The target is a bacterial HEPN domain-containing protein, possibly a single domain of it. Its site is a mostly helical surface that mixes nonpolar and charged side chains, and the binder is a 91-residue minibinder. All structures and outcomes here are computed, not measured.

Target sequence: MNKNELEHLAAIRIKEAEILLATDCYQGAYYLAGYALECTLKACIAKHVKEFDFPNKQLANDSYTHNLNKLLITAGLKQKLTEQENLSSDVKLNWAVVNRWSEESRYECTIGEQEAYDLFNAITDNESGILPWLKNYL

Starting binder: MLERVLREHAREVVEAFERDGEEEVRERVRREISLAPLRVDGDIYVRFRAYQRGDRVLPLMRILRDDSLVIIYFPSLRAAYEFAKRVVALQ

This is the structural model for those sequences.
């Protein structure tokens, strides 16, 4: 998938996660919110490939992970996140919440209401959410 | 020190409830999703937050020390207040 398709997919997943929260489907909401952030990080990585105009096999291999911190490093954004965390302690706390997410959460049956809302807000909060911050790098 | 940061933060939650009452604290959560200001000491971060869902409030406390995150979920604002009182009372 290219950058634009990944951005579009991320937006769809956030909307679906919000609906699932509103209808008490907390495991689904939790999974899709984290997946939306994964898609956004992959879009940031896809921007790198476009800017250099040639494929990089190591970069392509590193993009296959579902680990959000590995994707952040691959996108070249780790130091940028550290800088933002120094400006906003809420960003640091939100990243800590987000960084606990993995794709394996699709097998998790015990995600509760508060955990799902906490992740969703850590991702989407307008002032300290990880997703609005990431959009600056798309 | 974690214990000092926790006590200082918990004291602000207690004071908000005792000064303003539960209804005003609930109204603040609607506007700011905070029960008290974030407290930071070195690599320690402590934050009481709450999320509004309909008529319910979903309070939680985040404790981050280095890379270790602990989150405590409370069943109600009253429960969060009672917990904060116990933390303030610790020596």
């Amino acid at each position: 998938m290219n950058k634009n398709e990944l951005e579009h997919l991320a937006a769809i997943r956030i909307k679906e996660a919000e609906i699932l929260l509103a209808t008490d489907c907390y495991q689904g909401a939790y999974y899709l919110a984290g997946y939306a952030l994964e898609c956004t990080l992959k879009a940031c990585i896809a921007k790198h490939v476009k800017e250099f105009d040639f494929p990089n096999k190591q970069l392509a291999n590193d993009s296959y992970t579902h680990n959000l911190n590995k994707l952040l490093i691959t996108a070249g954004l780790k130091q940028k996140l550290t800088e933002q965390e120094n400006l906003s302690s809420d960003v640091k706390l939100n990243w800590a919440v987000v960084n606990r997410w993995s794709e394996e959460s699709r097998y998790e049956c015990t995600i509760g209401e508060q955990e799902a809302y906490d992740l969703f807000n850590a991702i989407t909060d307008n002032e300290s959410g990880i997703l609005p911050w990431l959009k600056n790098y798309l | 020190m974690l214990e000092r940061v926790l006590r200082e933060h918990a004291r602000e939650v207690v004071e908000a409830f005792e000064r303003d009452g539960e209804e005003e604290v609930r109204e603040r959560v609607r506007r700011e999703i905070s029960l008290a200001p974030l407290r930071v000491d070195g690599d320690i971060y402590v934050r009481f937050r709450a999320y509004q869902r309909g008529d319910r409030v979903l309070p939680l406390m985040r404790i981050l020390r280095d890379d270790s995150l602990v989150i405590i979920y409370f069943p109600s604002l009253r429960a969060a207040y009672e917990f904060a009182k116990r933390v303030v009372a610790l020596q």

Round 1. Introducing Ile33Gly, Arg62Tyr, Leu64Phe and Ser68Glu into the binder greatly lowers its predicted affinity. Binder Tyr62 still rests on target Leu93 and Val97, but loses the arginine's hydrogen bond to Asn94 and trades its salt bridge with Asp118 for a hydrogen bond. Binder Phe64 keeps the leucine's partners, so the lost charge is a plausible cause.

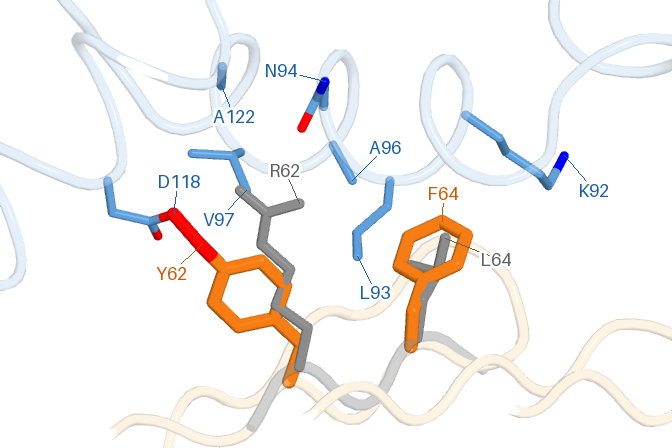
Arg62Tyr and Leu64Phe, old side chains gray and new ones orange, with target Leu93, Asn94 and Asp118 in blue. The close-ups each come from a single predicted structure, whose polar contacts are dashed; the discussion ignores those that don't recur across predictions.

Round 2. With Arg53Phe, Leu58Arg, Ile71Gln and Tyr73His in place, the binder is predicted to bind far worse than the start. No reliable pose emerges. Phenylalanine cannot reproduce the salt bridges from binder Arg53 to target Asp24 and Glu113, which may contribute.

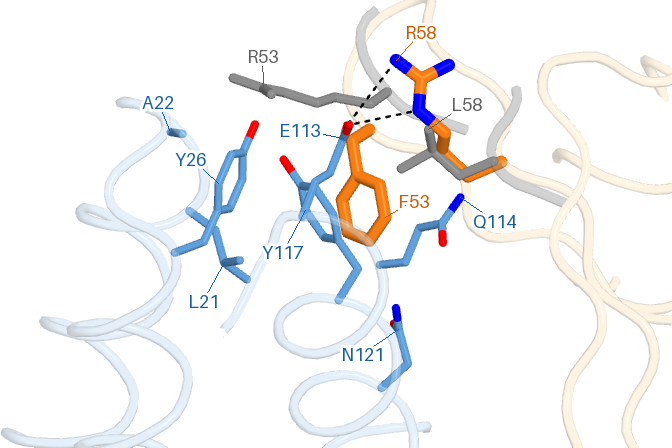
Arg53Phe and Leu58Arg with target Tyr26, Glu113, Gln114 and Tyr117.

Round 3. The Tyr45Phe, Tyr51Ser, Leu58Trp and Phe74Asn variant's affinity is estimated to be far below that of the start. On strand 2, binder Tyr51 lies against target Tyr117, Asp118 and Asn121 and hydrogen-bonds to Asp118. Serine hardly reaches them, probably the main cost, although binder Phe45 also loses target Leu93.

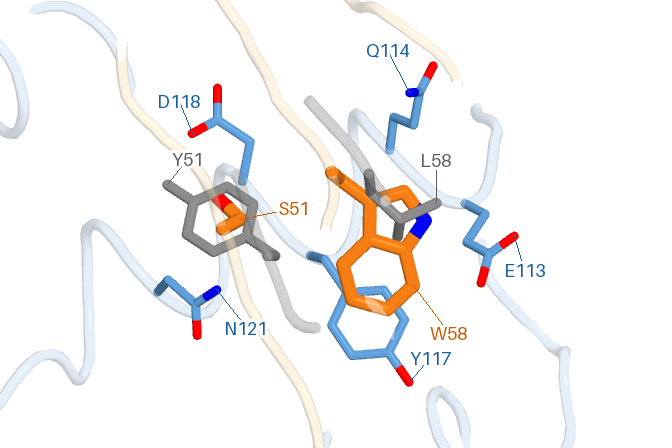
Leu58Trp and Tyr51Ser with target Gln114, Tyr117, Asp118 and Asn121.

Round 4. Swap in Arg53Phe, Leu64Ile, Leu69Met and Phe74Gln, and modelled binding ends up much weaker than at the start. The binder cannot be placed with confidence. Arg53Phe is shared with round 2, but binder Leu64 and Leu69 also cover the target helix around Ala96, so the cause stays open.

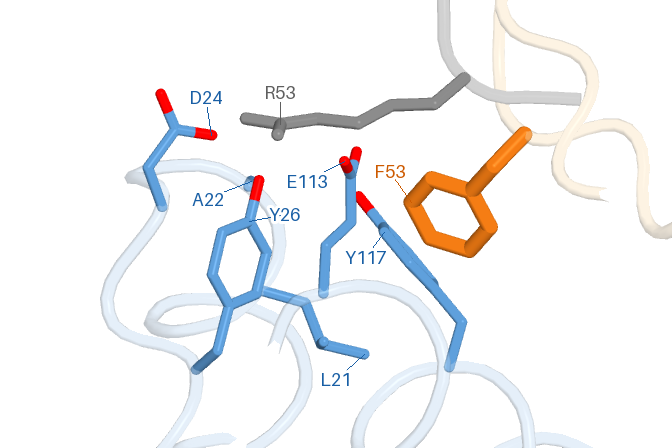
Arg53Phe with target Asp24, Tyr26, Glu113 and Tyr117.

Round 5. Under Val40Ser, Gln52Met, Met61Leu and Tyr73Thr, computed affinity moves upward from the start. On strand 4, the smaller Thr73 keeps target Gln114 and releases Glu115, while the other mutated residues make little or no contact. Elsewhere, binder Arg49 gains a salt bridge with target Asp118 and binder Leu60 meets target Gln114, so the benefit may be indirect. All four mutations carry forward in the best design so far.

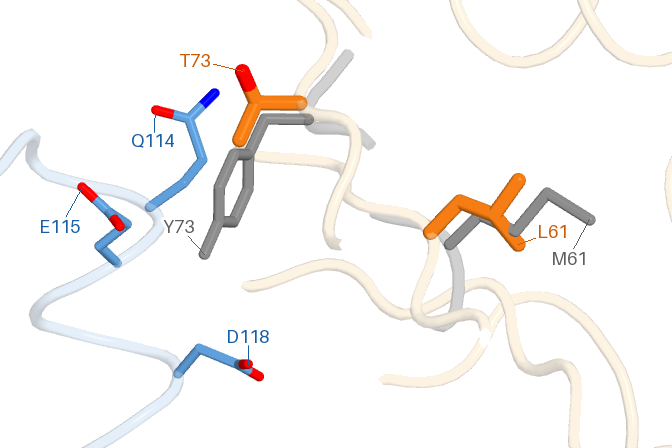
Tyr73Thr and Met61Leu with target Gln114, Glu115 and Asp118.

Round 6. After Leu38Ser and Pro59Tyr, the interface is predicted to be far less stable than in the best design so far. In a binder loop, Ser38 hydrogen-bonds to target Ser89 and Asp90 but gives up the leucine's nonpolar contact with Leu93. Binder Tyr59 finds no steady partner, and the new Arg49 salt bridge disappears. The added hydrogen bonds apparently do not cover these losses.

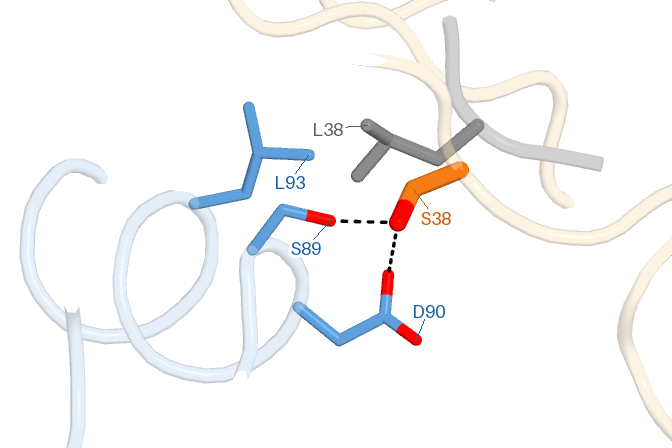
Leu38Ser with target Ser89, Asp90 and Leu93.

Round 7. Introducing Tyr51Phe, Arg53Gly, Leu60Ile and Thr73Ser into the best design so far sharply lowers its expected affinity. Binder Phe51 keeps the ring contacts but has no hydroxyl for target Asp118, and Gly53 has no side chain for target Asp24. Binder Arg49 also loses its bridge to Asp118, suggesting that these target acids need polar partners.

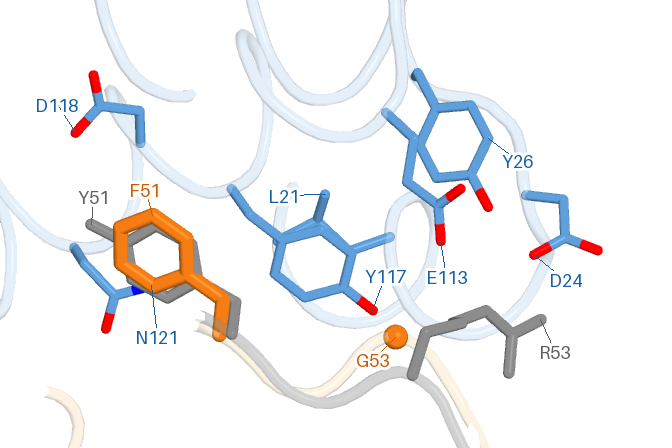
Tyr51Phe and Arg53Gly with target Asp24, Tyr117 and Asp118.

Round 8. With Met52Arg, Leu64Ile, Val87Ile and Gln91Glu in place, predicted binding is much worse than for the best design so far. There is no dependable pose to inspect. Of the replaced residues, only Leu64 on strand 3 sits firmly on the target, at Lys92, Leu93 and Ala96. Isoleucine branches closer to the backbone and may fit that surface poorly.

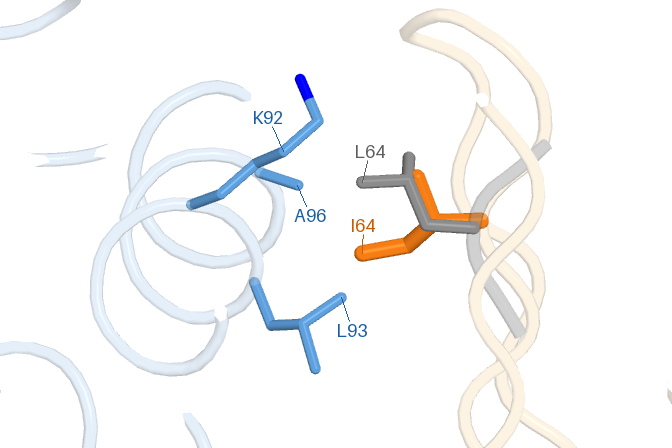
Leu64Ile with target Lys92, Leu93 and Ala96.

Round 9. The Arg31Glu, Ile33Gly, Arg65Thr and Thr73Tyr variant's affinity is estimated to be far lower than that of the best design so far. Binder Tyr73 regains target Glu115, but binder Arg49 loses its bonds to target Asp118 and Asn121. Glycine at 33, also present in round 1, might loosen its loop, though the mutated residues' own contacts explain little.

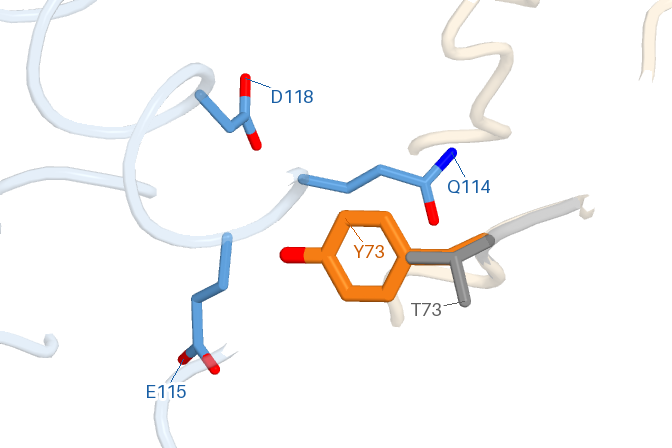
Thr73Tyr with target Gln114, Glu115 and Asp118.

Round 10. Swap Tyr51Leu, Leu60Tyr, Leu64Phe and Phe74Tyr into the best design so far, and it is modelled as a much weaker binder. Binder Leu51 touches target Glu113 and Tyr117 but leaves Asp118 and Asn121, and binder position 74 loses its backbone hydrogen bond to target Gln114. A new hydrogen bond from binder Tyr60 to target Asp118 seems insufficient to compensate.

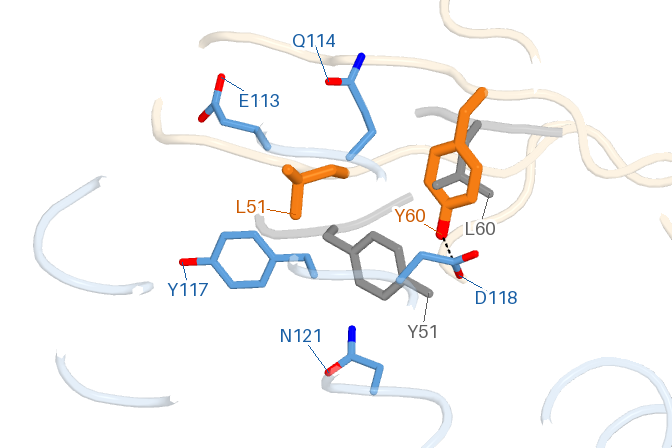
Tyr51Leu and Leu60Tyr with target Glu113, Tyr117, Asp118 and Asn121.

Round 11. Under Pro37Ile, Leu64Ile, Asp66Glu and Lys85Leu, computed affinity falls far below that of the best design so far. The pose is uncertain, and Leu64 is again the only replaced residue in steady contact. Rounds 4 and 8 share Leu64Ile and this result, which strengthens the suspicion without isolating it.

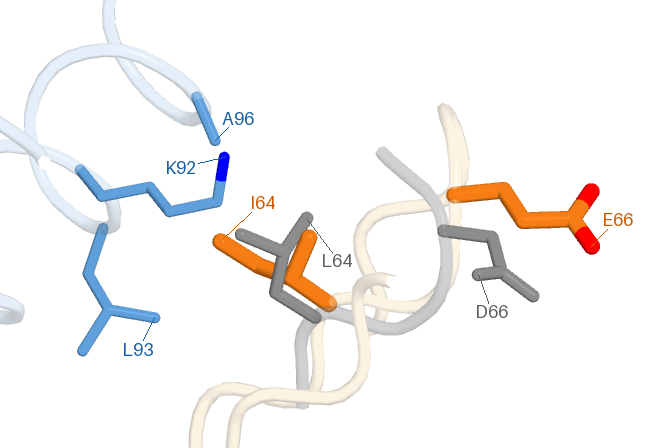
Leu64Ile and Asp66Glu with target Lys92, Leu93 and Ala96.

Round 12. After His9Ser and Ala16Arg, the interface is predicted to be more stable than in the best design so far. Both positions lie on binder helix 1, with no lasting target contact before or after, so contacts do not explain the gain. Both mutations carry forward.

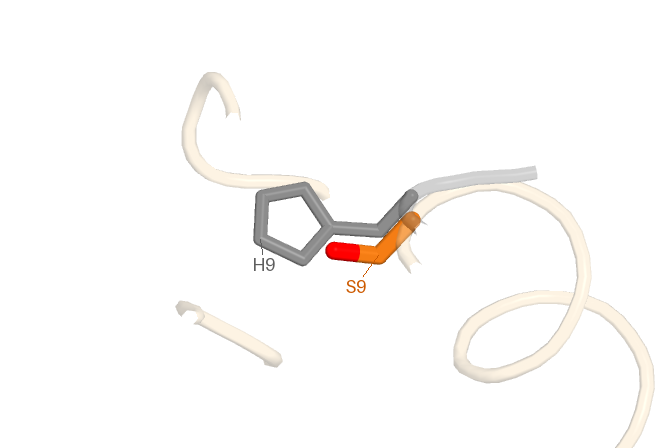
His9Ser, with no target residue close enough to draw.

Round 13. Introducing Tyr45Met and Arg53Trp into the best design so far greatly lowers its predicted affinity. Binder Met45 keeps the tyrosine's partners. Binder Trp53 lies on target Ala22 and Tyr117 and hydrogen-bonds to the latter, but has no charge to pair with target Asp24. That loss may matter, as may a broken salt bridge between binder Asp67 and target Lys92.

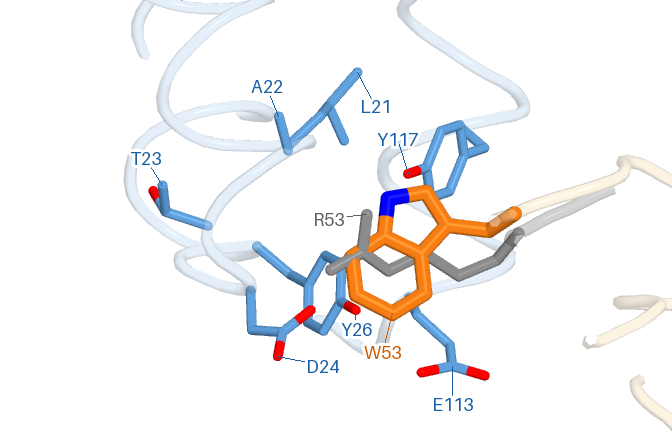
Arg53Trp with target Ala22, Asp24 and Tyr117.

Round 14. With Tyr51Ala and Arg53Tyr in place, the binder is expected to bind far worse than the best design so far. Binder Ala51 retains only target Tyr117, while Tyr53 preserves the arginine's packing without its bridge to target Asp24. Both positions thus lose a bond to a target acid, a likely reason for the drop.

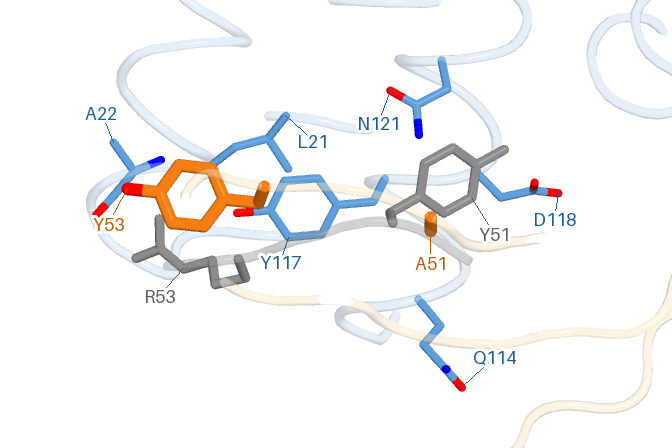
Arg53Tyr and Tyr51Ala, with the old binder laid onto the new pose, beside target Ala22, Tyr117 and Asp118.

Round 15. The Ile33His, Leu38Thr, Thr73Tyr and Arg78Glu variant's affinity is estimated to be higher than that of the best design so far. Binder His33 hydrogen-bonds to target Asn121, which isoleucine only grazes. Binder Thr38 hydrogen-bonds to target Asp90 and, unlike serine in round 6, stays against Leu93, perhaps thanks to its methyl group. Binder Tyr73 recovers target Glu115, and Glu78 on helix 3 makes no steady contact. Thr73Tyr also appears in round 9, so the loop mutations are attractive explanations, but none is isolated. All four carry forward.

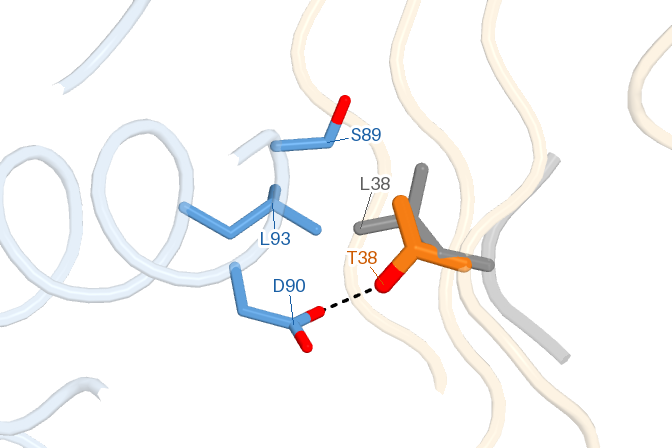
Leu38Thr with target Ser89, Asp90 and Leu93.

Round 16. Swap in Tyr45Thr and Leu64Val, and modelled binding ends up much weaker than for the best design so far. Both shorter side chains retain only target Leu93, together giving up Ser89, Lys92 and Ala96. Binder Asp67 also loses its bridge to target Lys92. This patch appears to need more reach than these small branched residues offer.

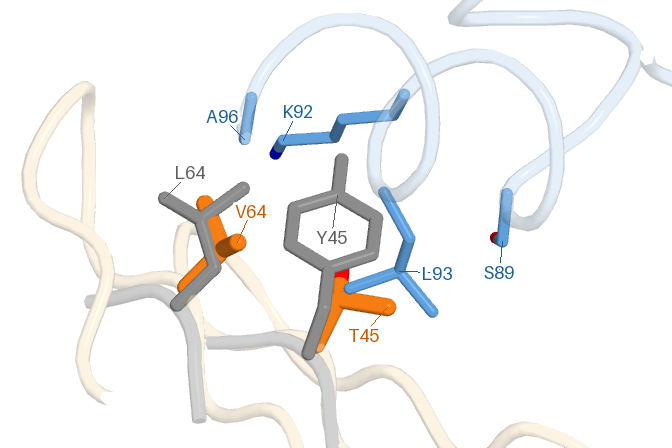
Tyr45Thr and Leu64Val with target Ser89, Lys92, Leu93 and Ala96.

Round 17. Under Tyr51Phe, Arg53Thr, Pro59Glu and Ile71Ser, computed affinity moves steeply downward from the best design so far. Binder Phe51 holds only target Asn121, Thr53 loses the bridge to target Asp24, and Glu59 loses the backbone hydrogen bond to target Gln114. Binder His33 and Arg49 lose their bonds too, suggesting a broadly weakened polar network.

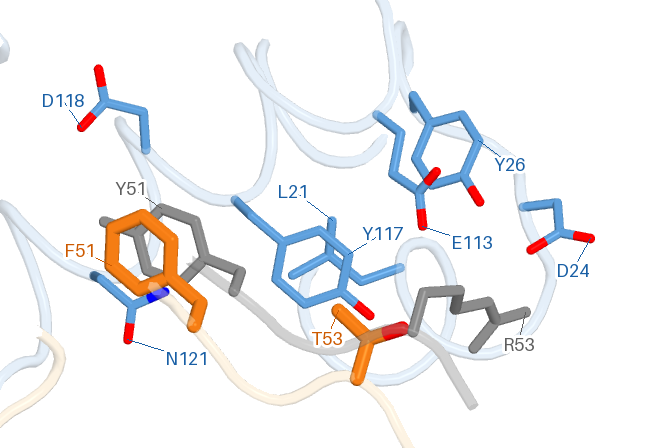
Arg53Thr and Tyr51Phe with target Asp24, Tyr117, Asp118 and Asn121.

Round 18. After Arg53Lys, Leu60Phe, Leu69Phe and Tyr73Met, the interface is predicted to be far less stable than in the best design so far. Binder Lys53 bridges target Asp24 and Glu113, and the other new side chains keep their partners, so local contacts do not explain the drop. The bulkier phenylalanines might shift the fit, since binder His33 and Asp67 lose their bonds to target Asn121 and Lys92, respectively.

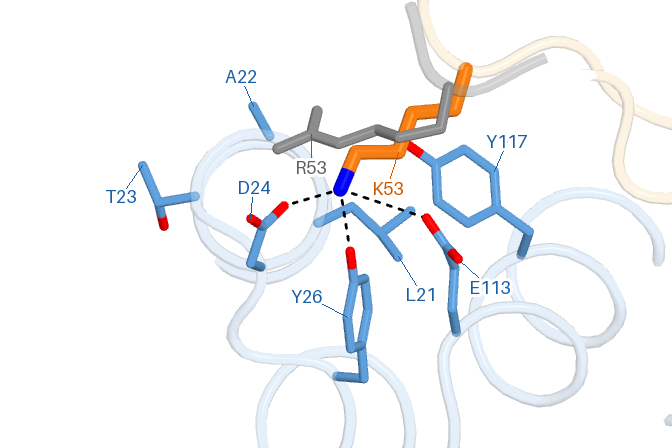
Arg53Lys with target Asp24, Tyr26, Glu113 and Tyr117.

The best design overall comes from round 15 and is predicted to bind far better than the start, with a confidently modelled interface. It carries His9Ser, Ala16Arg, Ile33His, Leu38Thr, Val40Ser, Gln52Met, Met61Leu and Arg78Glu, with position 73 back to tyrosine.

Final binder: MLERVLRESAREVVERFERDGEEEVRERVRREHSLAPTRSDGDIYVRFRAYMRGDRVLPLLRILRDDSLVIIYFPSLEAAYEFAKRVVALQ

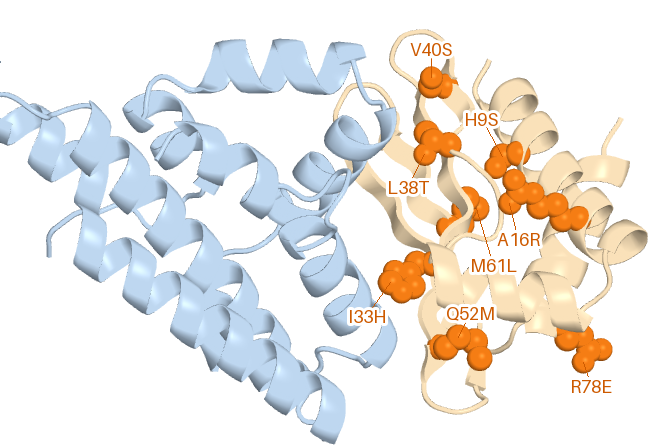
The whole final complex, target pale blue and binder pale orange, with side chains that differ from the start as orange spheres.

The predictions favor a binder whose strands cover the target's nonpolar patch and pair with its acids, though grouped mutations make each preference an inference. Binder Tyr45, Leu64 and Leu69 supply aromatic and aliphatic cover around target Leu93, Ala96 and Val97. Binder Arg47 pairs with target Asp90, Arg49 and Arg62 with target Asp118, Arg53 with target Asp24, and Arg56 with target Glu113, while binder Asp67 meets target Lys92. Binder Tyr51 offers both a ring and a hydroxyl around target Tyr117 and Asp118, and the binder backbone at 59 and 74 bonds to target Gln114.

In the binder loops, the predictions favor histidine at 33 and threonine at 38, which add hydrogen bonds while target Leu93 stays covered. They disfavor designs that replace Tyr51, Arg53 or Arg62, put isoleucine or valine at 64, shorten Tyr45, or place glycine at 33.